Client: The target is a YafQ family toxin from a type II toxin-antitoxin system. Its largely helical site sets acidic side chains beside greasy ones, so a binder must cover hydrophobic surface without stranding a charge.

The target sequence: MTYTVHTTSKFERDIKRCKKRHLDINLLLETVEILKNTGSLPSQYHPHKLSGKYAGLWECHIQGDWLLIWSQDDTELILLFTDIGTHSDLF

The starting nanobody: DVQLVESGGGLVQAGGSLRLSCAASGFTISEVSMYWGRQAPGKGREWVSGIYYSKGVAAYASSVKGRFTISRDNAKNTLYLQMNNLKPEDTALYYCAKGEIVDLTIRKYWGQGTQVTVSS

Backbone model:
Amino acid sequence: MTYTVHTTSKFERDIKRCKKRHLDINLLLETVEILKNTGSLPSQYHPHKLSGKYAGLWECHIQGDWLLIWSQDDTELILLFTDIGTHSDLF
Amino acid sequence: DVQLVESGGGLVQAGGSLRLSCAASGFTISEVSMYWGRQAPGKGREWVSGIYYSKGVAAYASSVKGRFTISRDNAKNTLYLQMNNLKPEDTALYYCAKGEIVDLTIRKYWGQGTQVTVSS
């Protein structure tokens, strides 16, 4: 079972900013790879659903205070990555 | 030059165990993500397991979770797949792979494969 991965323009801008702030892109890509192939993450990533501004989306911890936010459709097997940043950046 | 040489395949009865090895040269396996995939007759190659450099995290396809364990020996630069409680549907050519970051994707470079055949 393999999910189709999409990104938003916001996410792509977020990545550029995070790279300049020393986000390890390998960590991000490994996280995306696990989600793409399994639809879930090991507990070390602390994946959970969000409320409020991002209600209905998922969040996980990539590295330190770096957060990844995405939507997941388990029927159509679609992942849409929308945001990446620190807690301060996103909330 | 990058080389991946799989070994340890063979014929085993259902319920049995095998350990596959993947000897790597031309790079250091602890510095990259490493993978196992398999291809059954008449099917495409499927992802089986990955071990990720960053957090040392392993992930598994649902069909093998709880039965297979990916690991590596950094001193020998060798990747392993311990396969327990084997089933006939695990019969396949098993490949290891090295990950490489290309733009915002992980590209996989595959070895030649080792055959695993599980008799009922």

Consultant: Every structure and outcome here comes from a model's prediction, with no assay behind it. Numbering is sequential along each chain, not by antibody convention. Each edit goes into the parent sequence, the best design so far.

Client: What does L104I do in the binder's CDR3?

Consultant: Predicted affinity is about unchanged, so the parent sequence stays. Leucine grazes target I25 and L29, and isoleucine just as lightly brushes K19 and L29.

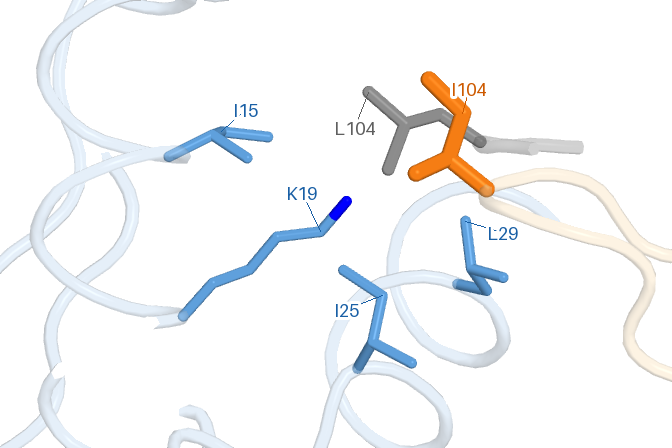
L104I beside target I15, K19, I25 and L29, with the old side chain gray, the new one orange and target residues blue. Here and below, any dashes link polar atoms that lie close in one sampled model; the text follows the consensus of the predictions, so the two can differ.

Client: And S54A, in CDR2?

Consultant: It ties by the score and is not kept. Alanine loses serine's side-chain hydrogen bond to target E30 but retains the backbone one and the contact with L27. The hydroxyl appears dispensable.

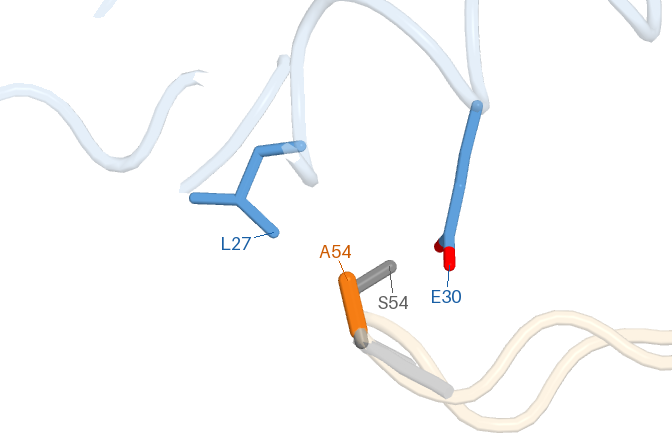
S54A with target L27 and E30.

Client: What about T105P, in CDR3?

Consultant: Predicted affinity decreases, so threonine stays. A faint contact with target L29 gives way to one with K36, which explains little. Proline may constrain the loop unfavorably.

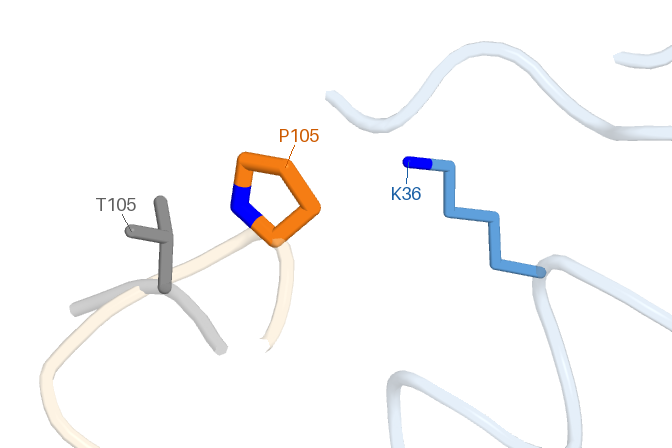
T105P with target K36.

Client: How does Y52E fare in CDR2?

Consultant: It comes out far behind in the prediction. Tyrosine lies against target E30, E33 and I34, whereas the variant cannot be placed reliably. Trading a broad ring for an acid beside two glutamates probably costs packing and adds repulsion.

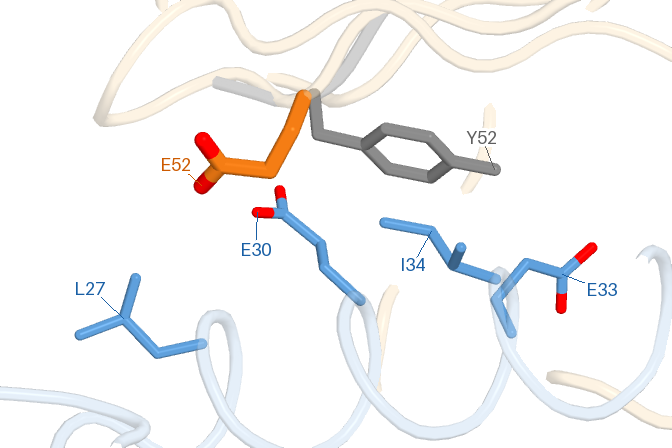
Y52E laid onto the earlier design's pose, with target L27, E30, E33 and I34.

Client: Does D103G, in CDR3, matter?

Consultant: The prediction is level, and aspartate stays. It has no stable contact to lose, and glycine only skims target I25 and L29.

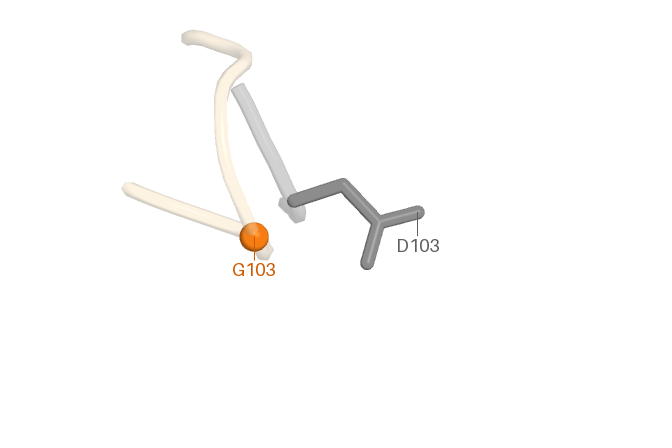
D103G, with no target residue close enough to draw.

Client: This round combines CDR2 and CDR3 edits, A59R+L104F.

Consultant: The pair is far inferior by the score. Binder A59 rests on target I34 and binder L104 is peripheral, but the variant has no dependable binding geometry. Arginine may be too large for alanine's place, though neither edit is isolated.

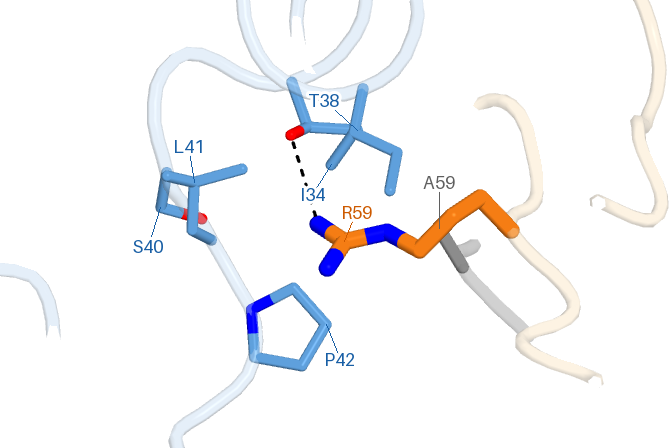
A59R with target I34, T38, S40, L41 and P42.

Client: What happens with K55R, in CDR2?

Consultant: Predicted affinity holds about steady, so lysine remains. Both residues lie against target Y45 and hydrogen-bond to the backbone of I62. Arginine also reaches the backbones of Q44 and H61, so extra hydrogen bonds need not bring a gain.

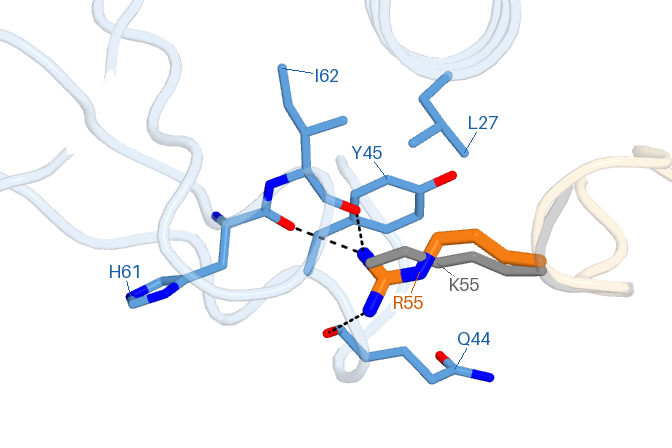
K55R with target L27, Q44, Y45, H61 and I62.

Client: And Y35K+Y52H, across CDR1 and CDR2?

Consultant: Predicted affinity decreases sharply. Both tyrosines normally press against target E33, with binder Y52 also covering target E30 and I34, and the variant finds no trustworthy pose. Lost ring packing is a plausible cause, but the blame cannot be divided.

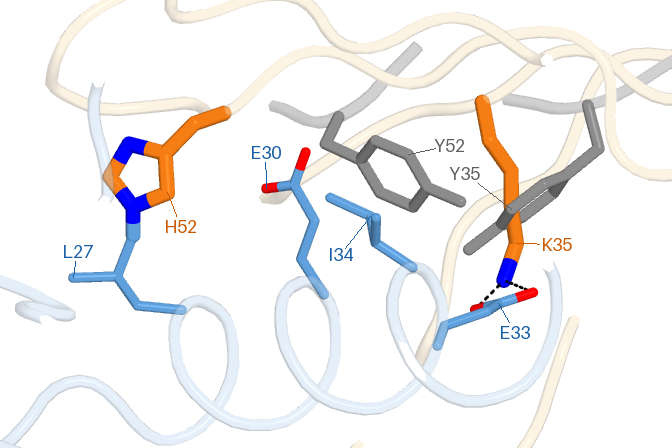
Y35K+Y52H with target L27, E30, E33 and I34.

Client: What about S54G+I101V, in CDR2 and CDR3?

Consultant: It comes out ahead in the prediction and becomes the parent sequence. Glycine keeps the backbone hydrogen bond to target E30, giving up the side-chain bond and the L27 contact. Valine meets target L29, as isoleucine does, and adds N26, while binder I106 loses its contact with target E33. Smaller residues may let the loops settle better, though neither edit earns the credit alone.

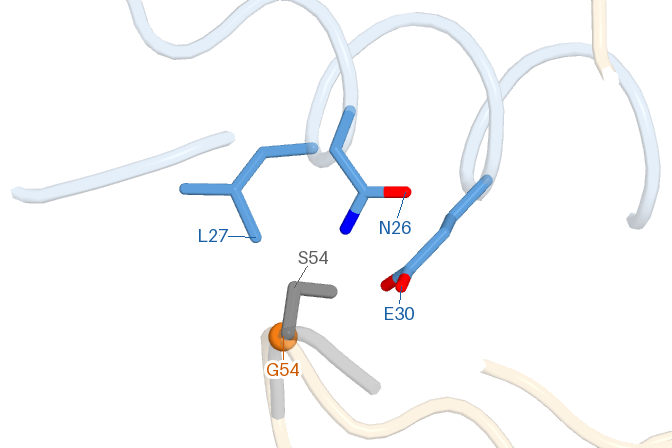
S54G with target N26, L27 and E30.

Client: What does V101K do to that parent sequence?

Consultant: Predicted affinity decreases steeply, so valine stays. Lysine still meets target L29 but loses N26. A long, charged side chain seems poorly suited to lying against this leucine.

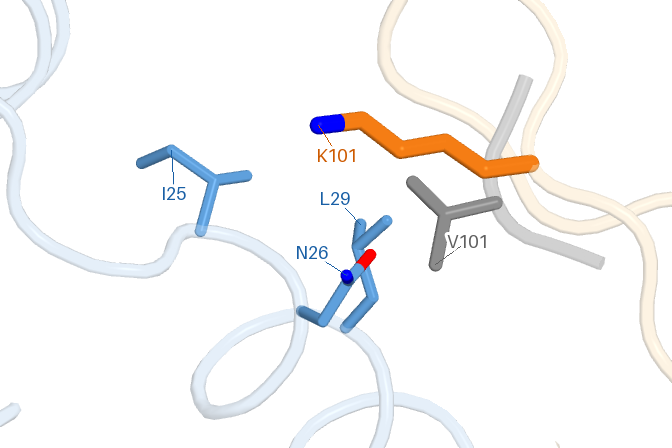
V101K with target I25, N26 and L29.

Client: And E31S, in CDR1?

Consultant: It is about even by the score and is not carried forward. Neither residue holds a steady target contact. Binder Y52 gains a hydrogen bond to target E33, without evident benefit.

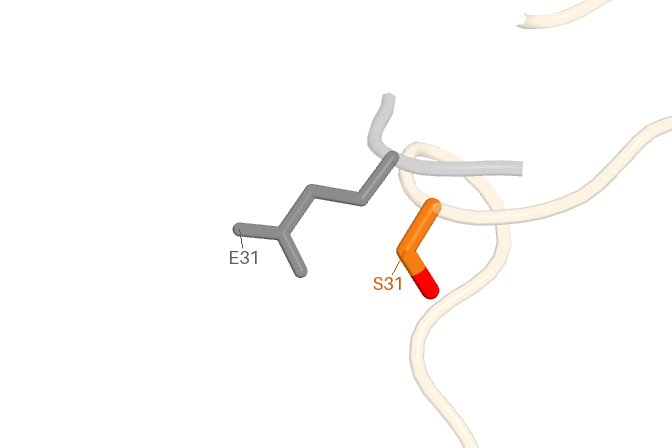
E31S, with no target residue near enough to draw.

Client: How does I106H fare in CDR3?

Consultant: It falls far behind in the prediction. Isoleucine sits against target L29, whereas histidine only grazes L29 and E33. CDR2 contacts shift too: binder Y53 gains target D24 and L27, and binder K55 trades packing against target I62 for Q44. The likely cost is weaker hydrophobic cover for that leucine.

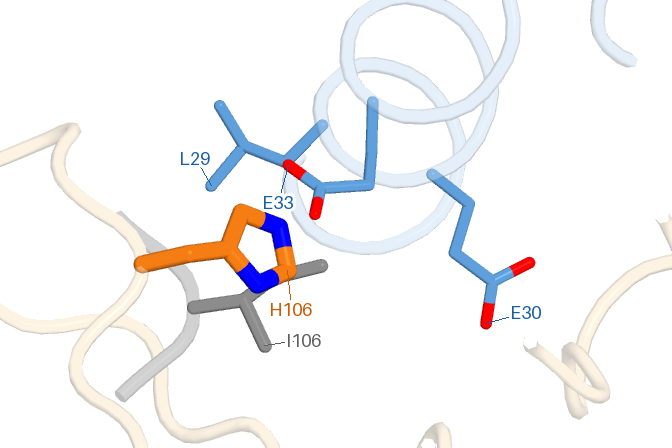
I106H with target L29, E30 and E33.

Client: What about Y53V, in CDR2?

Consultant: Predicted affinity increases, and the edit joins the parent sequence. Tyrosine contacts and hydrogen-bonds to target N26, while valine merely brushes N26 and E30. Meanwhile, binder Y52 gains a hydrogen bond to target E33, and binder K55 gains contact with target Q44. Less bulk may help the neighbors fit, although that same hydrogen bond accompanies no gain with E31S.

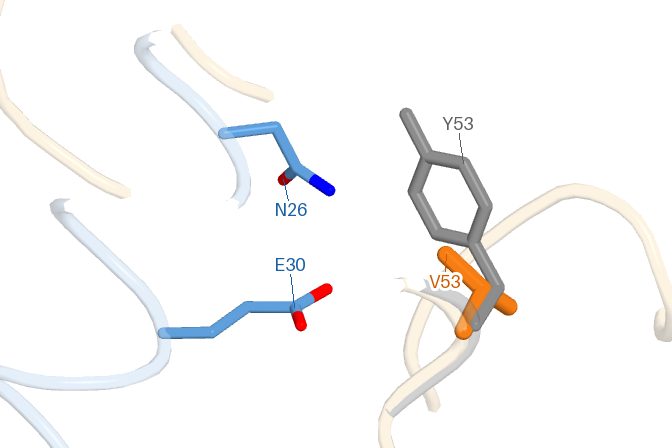
Y53V with target N26 and E30.

Client: And K108R, in CDR3?

Consultant: It is far inferior by the score, so lysine stays. Both form a salt bridge with target E33, so the contacts do not explain the drop. Keeping the charge is evidently not enough.

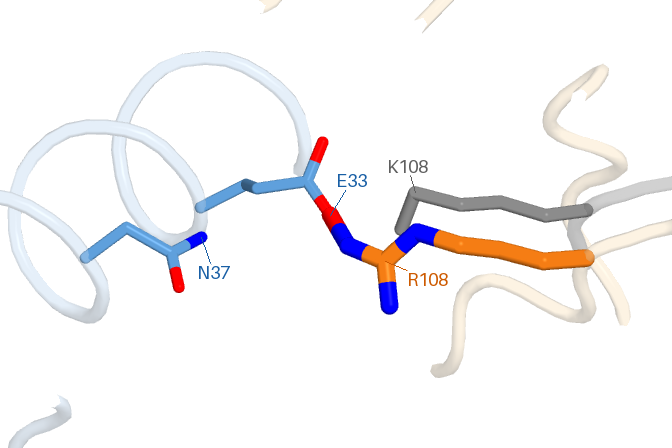
K108R with target E33 and N37.

Client: What does Y52K do in CDR2?

Consultant: Predicted affinity decreases greatly. Tyrosine covers target E30 and I34 and hydrogen-bonds to E33, while the lysine variant has no reliable placement. Since both charges fare badly here, the ring's shape probably matters more than complementing the nearby acids.

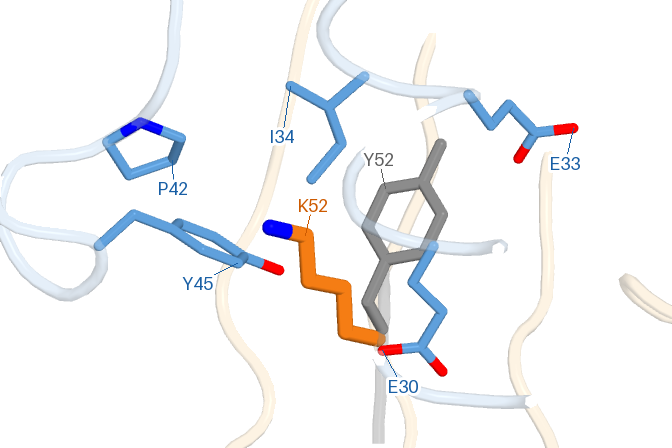
Y52K laid onto the earlier design's pose, with target E30, E33, I34, P42 and Y45.

Client: This round is G54R+V101L, in CDR2 and CDR3.

Consultant: The pair comes out far behind in the prediction. Arginine keeps the backbone bond to target E30, adds a salt bridge to D24 and lies against N26, L27 and E30. Leucine retains target L29 but loses N26. Binder Y52 also loses its bond to target E33, and binder K55 its packing against target I62. Added bulk at either position may unsettle the interface.

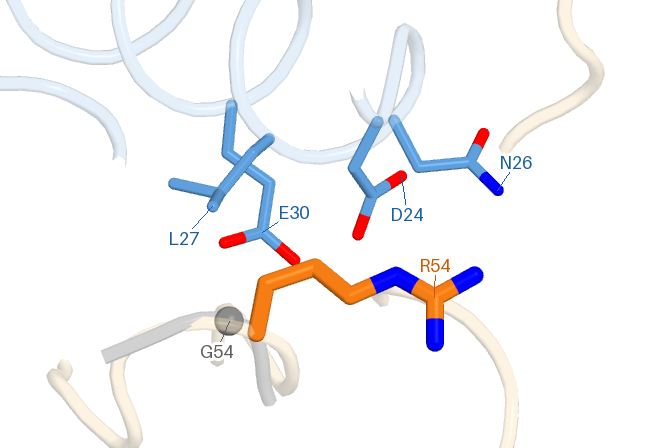
G54R with target D24, N26, L27 and E30.

Client: And S33P, in CDR1?

Consultant: It is superior by the score and is carried forward. Serine hydrogen-bonds to target E30, which proline hardly reaches, so these contacts do not account for the gain. Proline may steady a useful loop shape.

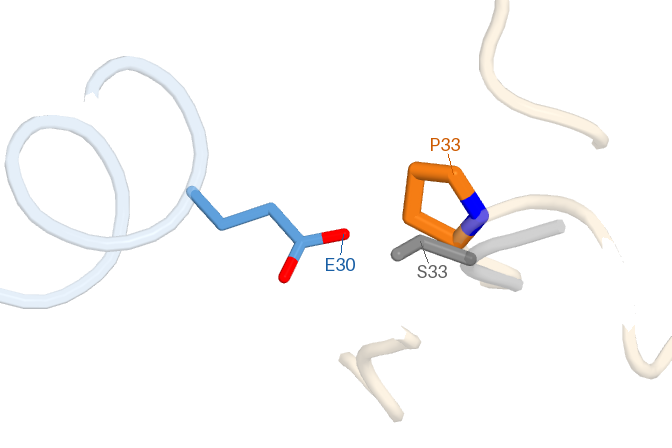
S33P with target E30.

Client: Which design is best overall?

Consultant: The one carrying S33P+Y53V+S54G+I101V. It comes out far ahead of the start in the prediction, with a confidently modelled interface.

Its sequence: DVQLVESGGGLVQAGGSLRLSCAASGFTISEVPMYWGRQAPGKGREWVSGIYVGKGVAAYASSVKGRFTISRDNAKNTLYLQMNNLKPEDTALYYCAKGEVVDLTIRKYWGQGTQVTVSS

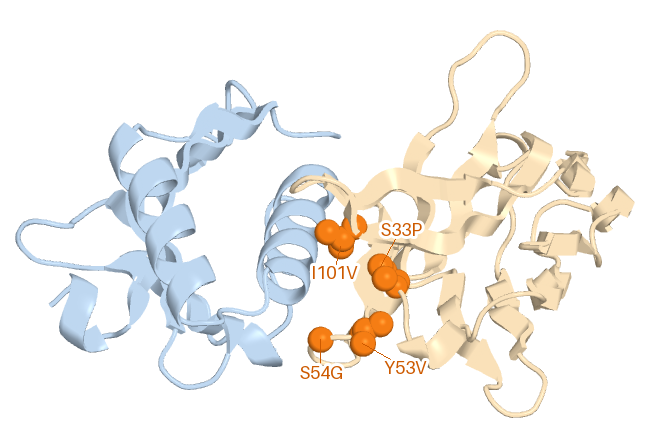
The final complex, with the target pale blue, the binder pale orange and side chains that differ from the start as orange spheres.

Client: What does this target want from a binder?

Consultant: The predictions favor tyrosines at binder positions 35 and 52, both lying against and hydrogen-bonding to target E33, with the latter also covering E30 and I34. Lysine is preferred to arginine at binder 108 for the salt bridge to target E33. Small residues suit binder 53 and 54, whose backbones bond to target E30, and proline suits binder 33.

Aliphatic binder V101 and I106 cover target L29, while lysine or arginine at binder 55 reaches the backbone of target I62. Binder W47, V57 and A59 add packing, though no round tests them alone.

The predictions argue against either charge at binder 52, lysine at 101, histidine at 106 and proline at 105. They also disfavor the bulkier pairs A59R+L104F and G54R+V101L. Overall, they favor compact side chains around a preserved aromatic center over simply adding contacts.